Nanobody recognition of an alphaproteobacterial thioesterase domain

A lysine, long, flexible and positively charged, stood in a target loop just beyond a tyrosine, an alanine and a glycine. With a proline-bearing strand and several neighbouring loops, it formed the site for a nanobody designed against a thioesterase domain-containing protein from Alphaproteobacteria. No binding was measured for this account, and every structure and effect is a prediction.

The target sequence: MPSWGNILKRIEKGEMEKAPPHVTALNLYAGKLTVLEPGRIRYDWPVDPAYMNPVAVFGGYLATLADQTCSFALMTMLKDDQNFTTVDLQMHFFRPVTEGVLACEGHVLNVSKTQAYVEAVFTNGDGKLALKARAVERIIPA

The starting nanobody: QVQLVESGGGLVQAGGSLRLSCAASGSTSGIIIMGWYRQAPGKQRELVAAIFDTGGIAYADSVKGRFTLSRDNAKNTVYLQMNSLKPEDTAVYYCNVYAGGDYWGQGTQVTVSS

A model of the two together, with the target as the first chain:
């Protein structure tokens, strides 16, 4: 049974030696949780040129970060006997991400017994909005 | 495991310069990211600059153009050259290394007086 609070604390400390394979494969350890509060997280991701196409960070990778950001936010609200799965993730891209540090903020908008609505808002280092994402999460027994 | 030795902090007048260094030792073959974070009183810790094993460098917008991060791969050491310092740069600066896990220095105080 996951202890979501303990998992998030380890991520904040960077203790991810036993991270799921996708974290390692997608280099999700590169960012750091800098805010960890009920229903609200911030994950600062240093822009890695390895994920850029000739123009900007690949949009699919930004969606990966958004999926994680929404998941971290929901994990702050889950009980230890709950699990979840993403059933919808929508992305709206407003500005390219090309350099610096991307501020990835997650906010739980609503949690019911069986569903959660979560928003991610990514801001470039210059303070300008890069993207918004919305996730619908189905809450299931652990 | 990775051990970190930081140096170079101190007190400086606005407009001045400081150079921080952080040497990593121990199990250094798995180092992927090295860099610096800072934390001012009452504020959240924030990334200042990071260098990736591929050579790419990311800077916080607030320091871009004033700070330069460099790495001596042979010594597993990163240097943060801080120029045109402002009172807003006053913070404890922490070396950070990612090598399968995060390793943090003890922090060095940088104080920029007006």
């Amino acid at each position: 049974m996951p202890s979501w609070g303990n998992i998030l604390k380890r991520i904040e400390k960077g203790e991810m030696e036993k991270a799921p394979p996708h974290v390692t494969a997608l280099n999700l350890y590169a960012g750091k949780l800098t805010v960890l509060e009920p229903g609200r997280i911030r994950y600062d991701w240093p822009v890695d040129p390895a994920y850029m196409n000739p123009v900007a960070v690949f949009g699919g990778y930004l969606a990966t970060l958004a999926d994680q950001t929404c998941s971290f936010a929901l994990m702050t609200m889950l009980k230890d006997d709950q699990n979840f799965t993403t059933v919808d993730l929508q992305m709206h891209f407003f500005r390219p991400v090309t350099e610096g540090v991307l501020a990835c903020e997650g906010h739980v908008l609503n949690v019911s017994k069986t569903q959660a609505y979560v928003e991610a808002v990514f801001t470039n280092g210059d303070g300008k909005l890069a993207l918004k994402a919305r996730a619908v999460e189905r809450i299931i027994p652990a | 495991q990775v051990q970190l030795v930081e140096s170079g902090g101190g007190l400086v007048q606005a407009g001045g310069s400081l150079r921080l260094s952080c040497a990593a030792s121990g199990s250094t073959s798995g180092i992927i990211i090295m860099g610096w974070y800072r934390q001012a009183p009452g504020k959240q810790r924030e990334l200042v600059a990071a260098i990736f094993d591929t050579g790419g460098i990311a800077y916080a917008d607030s320091v871009k153009g004033r700070f330069t991060l460099s790495r001596d791969n042979a010594k597993n050491t990163v240097y943060l050259q801080m120029n045109s310092l402002k009172p807003e740069d006053t913070a404890v600066y922490y070396c950070n290394v990612y090598a399968g896990g995060d390793y943090w220095g003890q922090g060095t105080q940088v104080t920029v007086s007006s």

Residues are numbered sequentially along each chain, not by an antibody scheme. Each round edited the reference, the best design up to that point, and was compared with it.

The first round made p.Gly100Asp in the binder's CDR3, where the glycine lightly brushed target Met16 and Glu17. Predicted affinity decreased sharply. The variant could not be placed reliably on the target, possibly because the new carboxylate was repelled by Glu17.

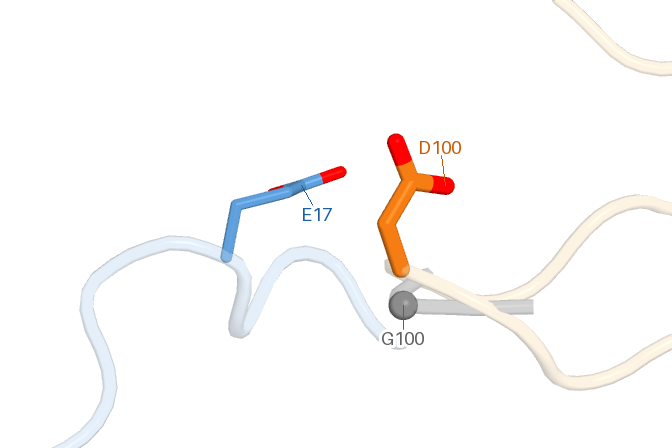
Binder edit p.Gly100Asp is laid onto the reference pose near target Glu17, with the old residue gray, the new side chain orange and the target blue. Only one of the repeated predictions is pictured each time, with dashes for its possible hydrogen bonds; the text goes by what most predictions agree on, which may be fewer bonds.

In round two, p.Ala99Val enlarged the adjacent CDR3 residue, which had no lasting contact with the target. The calculation strongly disfavored it, and no dependable pose emerged. The contacts offered no explanation, although a side chain branched close to the backbone might have altered the loop's shape.

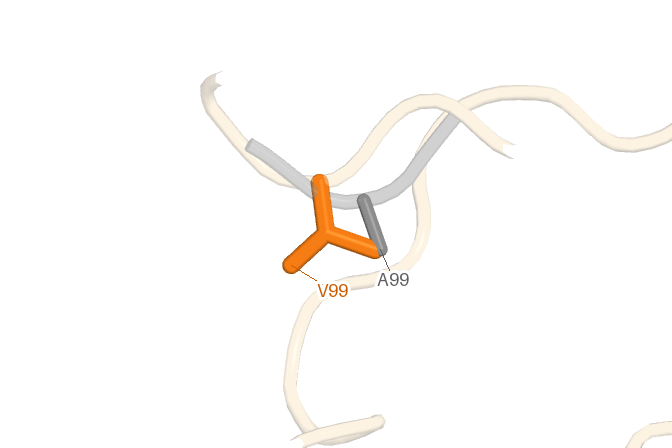
Binder edit p.Ala99Val is shown with no target residue close enough to draw.

Round three, p.Tyr59Phe, removed the hydroxyl from a CDR2 tyrosine that grazed target Gly100 and Val101. Predicted binding was greatly reduced. The nanobody's placement became uncertain, an effect that such marginal contacts did not account for.

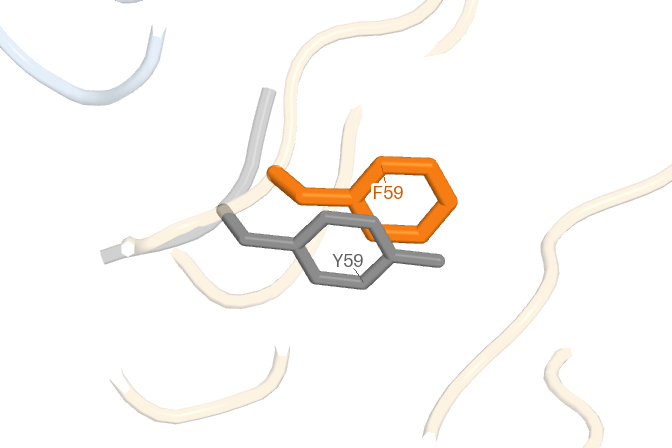
Binder edit p.Tyr59Phe appears with no target residue in drawing range.

Round four brought p.Ile32Arg to CDR1, where the isoleucine lay against target Tyr29. The edit was predicted to improve binding, and the variant became the reference. The arginine kept the packing and added hydrogen bonds to target Asn27 and Tyr29. Its hydrocarbon stem probably stood in for isoleucine, while its guanidinium tip reached polar groups with which a nonpolar side chain could not bond.

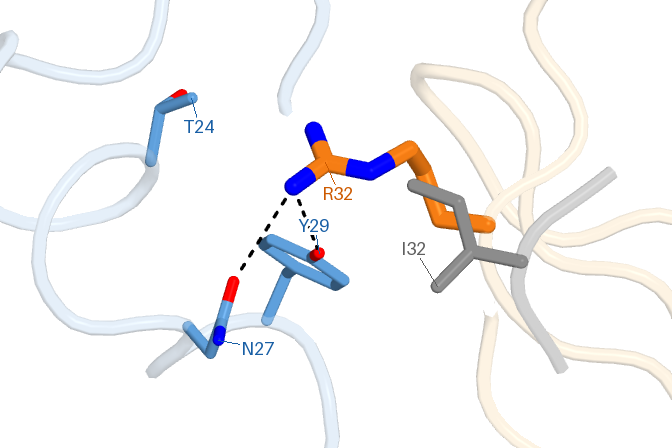
Binder edit p.Ile32Arg is shown with target Thr24, Asn27 and Tyr29.

Round five combined p.Phe52Met/p.Gly56Ile/p.Tyr98Phe. In the binder's CDR2, Phe52 rested on target Pro46, Val47 and Asp48, and Gly56 skimmed target Asp48 and Pro49; in CDR3, Tyr98 leaned on target Tyr29. The set was predicted to be very harmful and gave no trustworthy complex. Losing a flat ring against the proline, or adding bulk at the glycine, could have been responsible, but no edit was isolated.

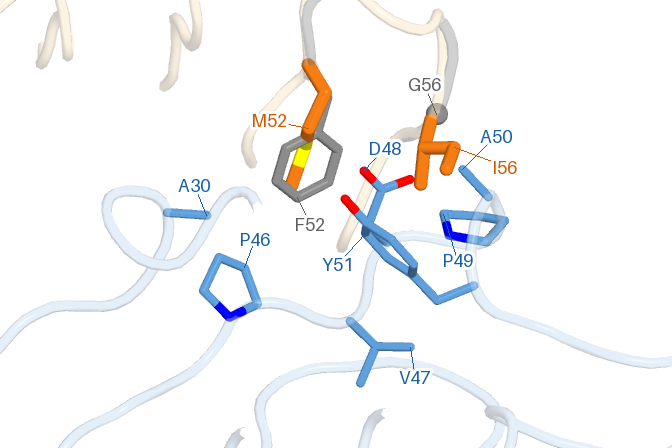
Binder edits p.Phe52Met/p.Gly56Ile are laid onto the reference pose beside target Ala30 and the stretch from Pro46 to Tyr51.

Round six combined p.Tyr59Val/p.Tyr98His/p.Gly100Gln. Binder Tyr98 packed against target Tyr29, whereas binder Tyr59 only grazed target Gly100 and Val101, as binder Gly100 did target Met16 and Glu17. Predicted affinity increased, and all three edits were carried forward.

Each new residue kept its predecessor's contacts, and the gains appeared in the binder's framework. There Tyr37 formed a hydrogen bond to target Tyr29, Gln44 met target Val35, and Arg45 bonded to the backbone of target Leu33. The nanobody may have settled a little differently, though no single edit could be credited. The accommodation of glutamine suggested that the earlier aspartate had suffered more from its charge than from its size.

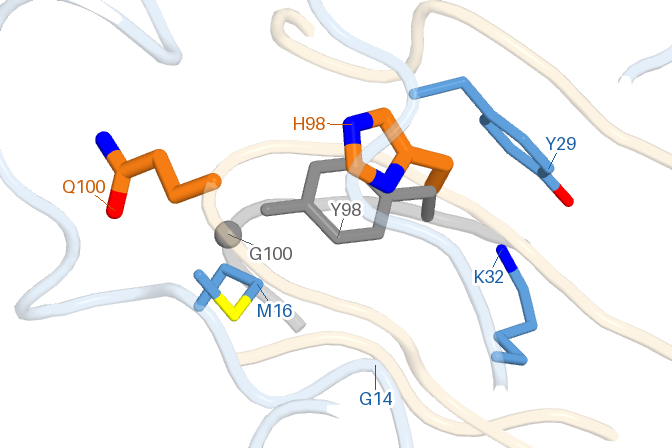
Binder edits p.Tyr98His/p.Gly100Gln are shown with target Gly14, Met16, Tyr29 and Lys32.

Round seven made p.Arg32Lys/p.Ala58Val/p.Asp102Ile. In the new reference, binder Arg32 only just reached target Asn27, and Ala58 in CDR2 sat on target Pro46. Asp102 in CDR3 lay against target Gly14 and Lys32, with a backbone-to-backbone hydrogen bond to the glycine and a salt bridge to the lysine. Together the edits were predicted to impair binding severely, leaving no reliable pose. Removal of the salt bridge was a plausible cause, but the other two edits may have contributed.

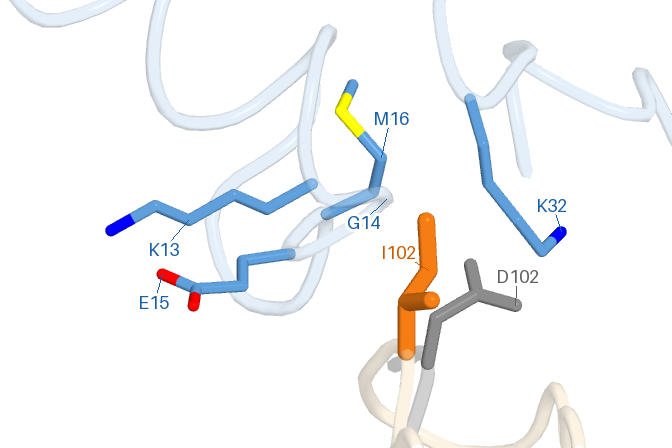
Binder edit p.Asp102Ile is laid onto the reference pose near target Lys13, Gly14, Glu15, Met16 and Lys32.

In round eight, p.Ala99Val was applied to the updated reference, whose alanine still made no steady target contact. Predicted binding was much reduced. The valine gained no contact of its own, and the hydrogen bond from binder Tyr37 to target Tyr29 disappeared, which pointed to an indirect effect on how the nanobody sat.

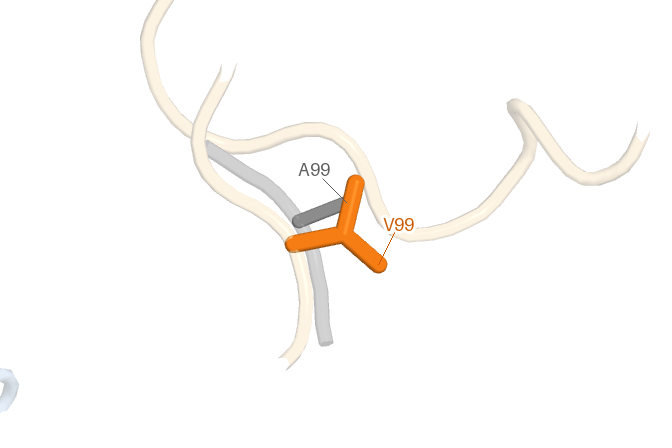
Binder edit p.Ala99Val is shown without target residues, none being near enough.

Round nine, p.Asp102Glu, lengthened by one methylene the CDR3 acid that met target Gly14 and paired with target Lys32. This was heavily disfavored by the calculation, and the bound arrangement became doubtful. Because the charge was conserved, the position apparently depended on the reach and geometry of aspartate.

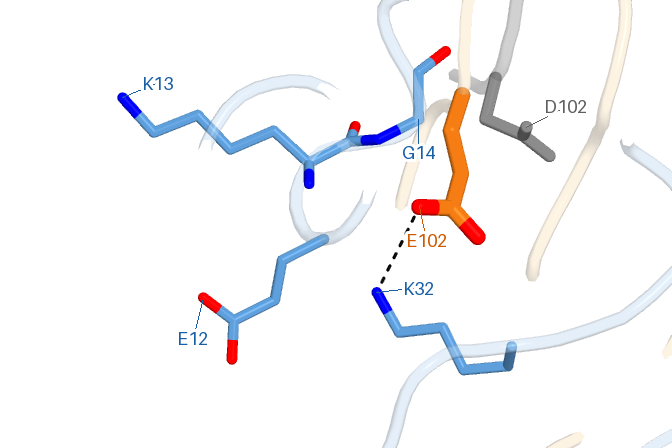
Binder edit p.Asp102Glu is shown with target Glu12, Lys13, Gly14 and Lys32.

Round ten, p.Phe52Tyr, added a hydroxyl to the CDR2 ring that lay along target Pro46, Val47, Asp48 and Pro49. The edit was predicted to be helpful and joined the reference. The tyrosine packed against target Ala30, Pro46 and Asp48 and formed a hydrogen bond to the backbone of Pro46. The likely benefit was a polar anchor gained without giving up the aromatic surface that suits a proline.

Elsewhere, binder Arg32 regained its packing against target Tyr29. Binder Tyr37 exchanged its hydrogen bond to that tyrosine for one to the backbone of target Lys32, and binder Asn96 lost a hydrogen bond to the same lysine.

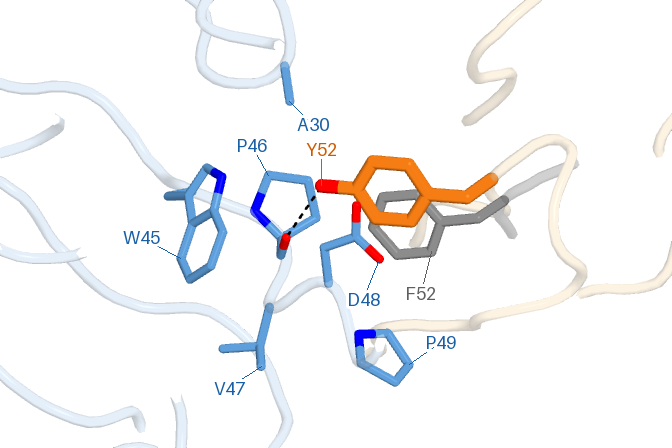
Binder edit p.Phe52Tyr is shown with target Ala30 and the stretch from Trp45 to Pro49.

In round eleven, p.Asn96Phe replaced that CDR3 asparagine, now only in glancing contact with target Lys32. A large decrease in predicted affinity followed, with no credible pose. A bulky nonpolar ring may have crowded the lysine and its polar partners.

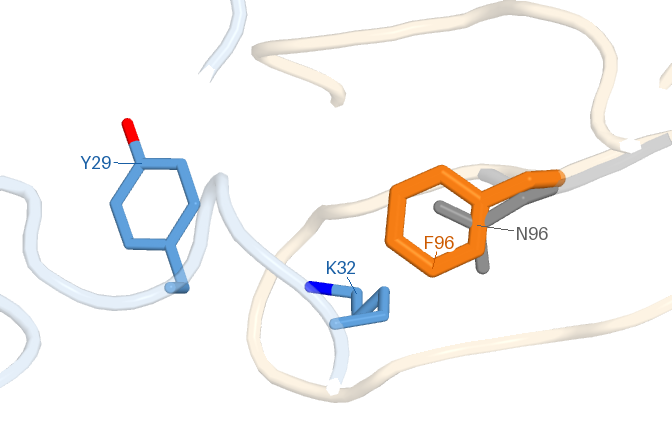
Binder edit p.Asn96Phe is laid onto the reference pose near target Tyr29 and Lys32.

Round twelve restored a starting residue through p.Val59Tyr, where the binder's valine brushed target Gly100 and Val101. The reversal was predicted to be very harmful. Tyrosine made the same faint contacts, and binder Asn96 recovered its hydrogen bond to target Lys32. However, binder Arg32 lost its packing against target Tyr29, and binder Tyr37 lost its bond to the lysine's backbone. Valine thus seemed to matter in this design through the seating of the wider interface.

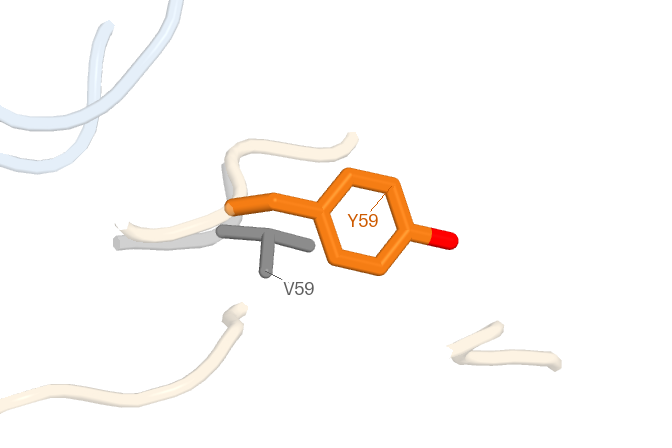
Binder edit p.Val59Tyr appears with no target residue close enough to include.

Round thirteen made p.Ala99Val in the design carrying Tyr52, with the alanine again lacking a stable target partner. The calculation disfavored it by a wide margin. Valine found no partner either, and binder Tyr37 lost its hydrogen bond to the backbone of target Lys32. As in round eight, extra bulk in CDR3 appeared to disturb a framework contact.

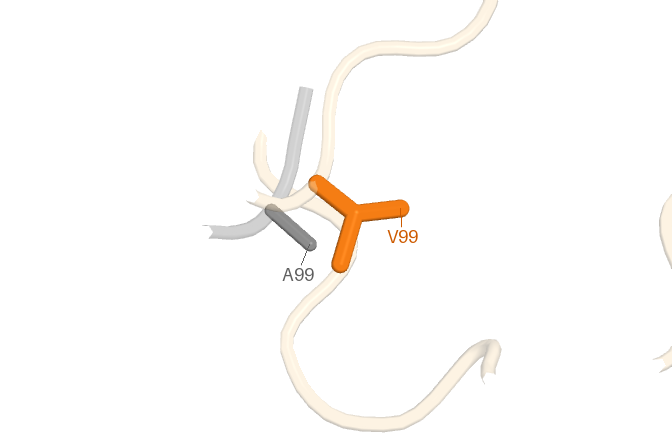
Binder edit p.Ala99Val is shown with the target too distant to draw.

Round fourteen combined p.Tyr52Phe/p.Ala58Phe/p.Asn96Asp. Binder Tyr52 touched target Ala30, Pro46 and Asp48 and bonded to the proline's backbone. Binder Ala58 fitted against target Pro46 and Gly100, and binder Asn96 skimmed target Lys32. Predicted binding was drastically reduced, and the complex could not be modelled with confidence. The set removed the hydroxyl favored in round ten and may have overfilled the alanine's space, but the share of each edit remained unknown.

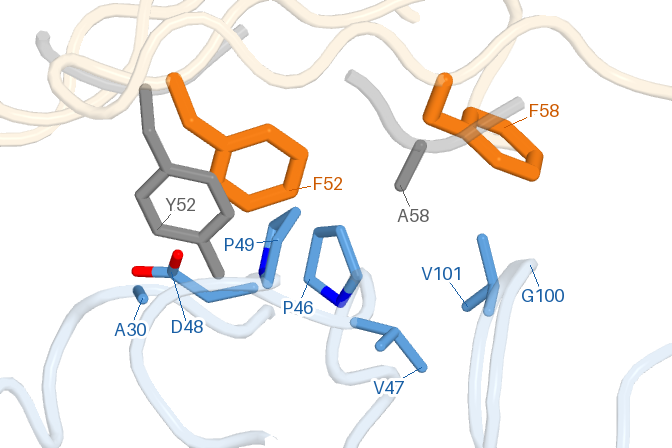
Binder edits p.Tyr52Phe/p.Ala58Phe are shown with target Ala30, Pro46 through Pro49, Gly100 and Val101.

In round fifteen, p.Asp102Ser put a small neutral residue in place of the binder aspartate that packed against target Gly14 and formed a salt bridge with target Lys32. Predicted affinity decreased steeply, and no convincing pose remained. A hydroxyl can hydrogen-bond to lysine, but it probably could not replace the ion pair.

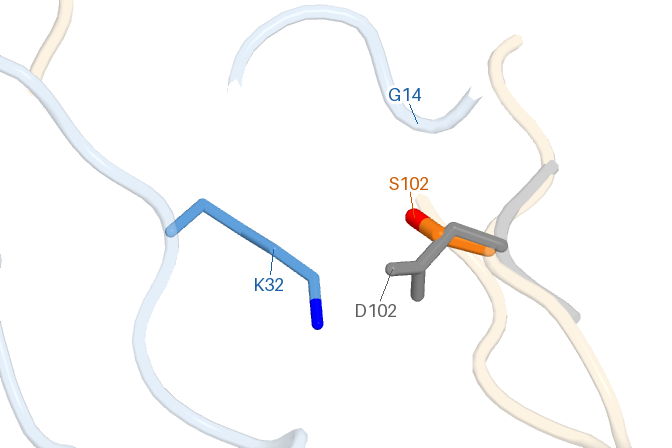
Binder edit p.Asp102Ser is laid onto the reference pose beside target Gly14 and Lys32.

Round sixteen made p.Asp102Thr at the same contact with target Gly14 and Lys32. It too was predicted to impair binding greatly, and its placement was unreliable. Threonine's extra methyl group apparently did not make up for the missing carboxylate. Together with the glutamate result, this implied a need for both negative charge and short reach.

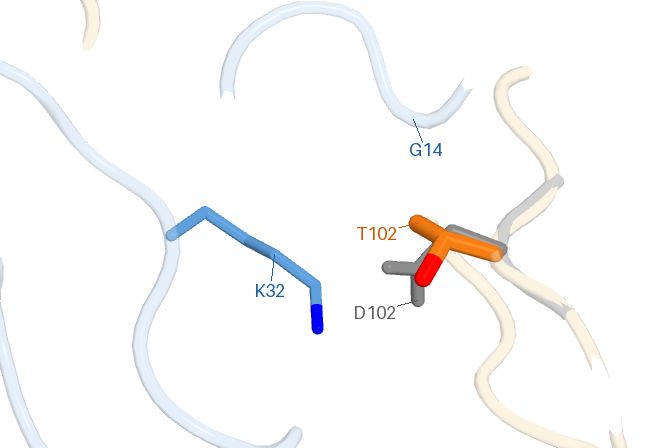
Binder edit p.Asp102Thr is laid onto the reference pose with target Gly14 and Lys32.

Round seventeen, p.Arg32Glu, reversed the charge of the CDR1 residue that lay against target Tyr29 and hydrogen-bonded to both it and target Asn27. The edit was predicted to be highly harmful and yielded no secure pose. A carboxylate cannot donate hydrogen bonds as arginine does, and it probably offered the tyrosine a poorer packing surface than either arginine or isoleucine.

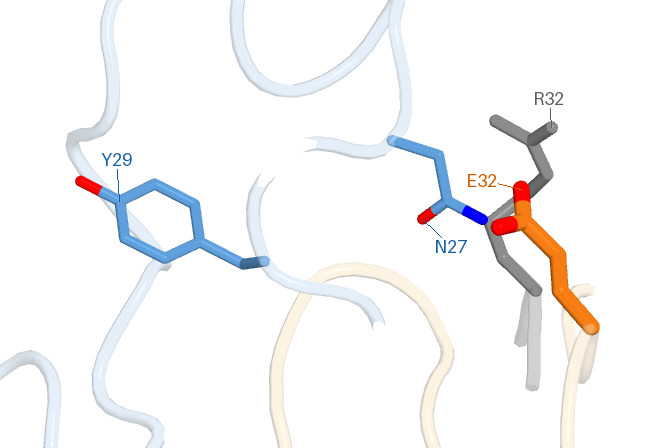
Binder edit p.Arg32Glu is shown with target Asn27 and Tyr29.

The best design overall was the one from round ten, carrying p.Ile32Arg/p.Phe52Tyr/p.Tyr59Val/p.Tyr98His/p.Gly100Gln. Its predicted binding was greatly improved over the start, and its interface was modelled with confidence.

The final nanobody: QVQLVESGGGLVQAGGSLRLSCAASGSTSGIRIMGWYRQAPGKQRELVAAIYDTGGIAVADSVKGRFTLSRDNAKNTVYLQMNSLKPEDTAVYYCNVHAQGDYWGQGTQVTVSS

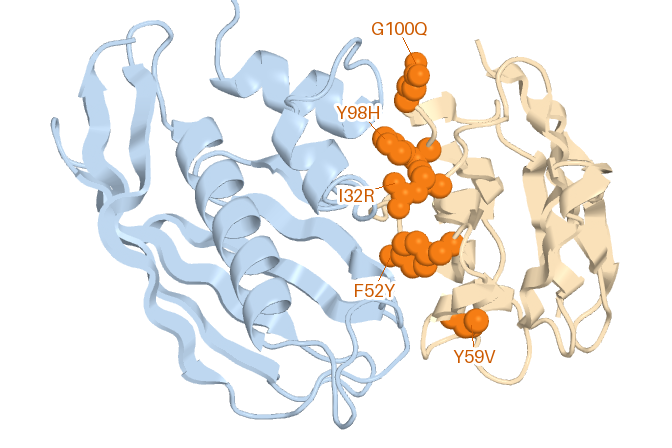
The final complex is shown with the target pale blue, the binder pale orange and the side chains that differ from the start as orange spheres.

The predictions favored a binder organized around target Lys32, Tyr29 and Pro46. The lysine was best served by a short acid, binder Asp102, with framework Tyr37 and Trp104 packed against it. Target Tyr29 and nearby Asn27 suited a long hydrogen-bond donor, binder Arg32, while binder Ile33 and His98 also lay against the tyrosine. The proline suited an aromatic ring able to bond to its backbone, binder Tyr52, alongside binder Leu47, Ala50 and Ala58. A salt bridge from binder Lys64 to target Glu99 was present in both the starting and final designs but was never tested.

The predictions also favored alanine at binder position 99 and valine over tyrosine at 59, although neither made much contact. On the binder, they argued against lengthening or neutralizing Asp102, placing an acid at 32 or 100, and adding bulk at 96 or 99. Larger residues at 56 and 58 were disfavored only in combination with other edits, so that caution was less certain.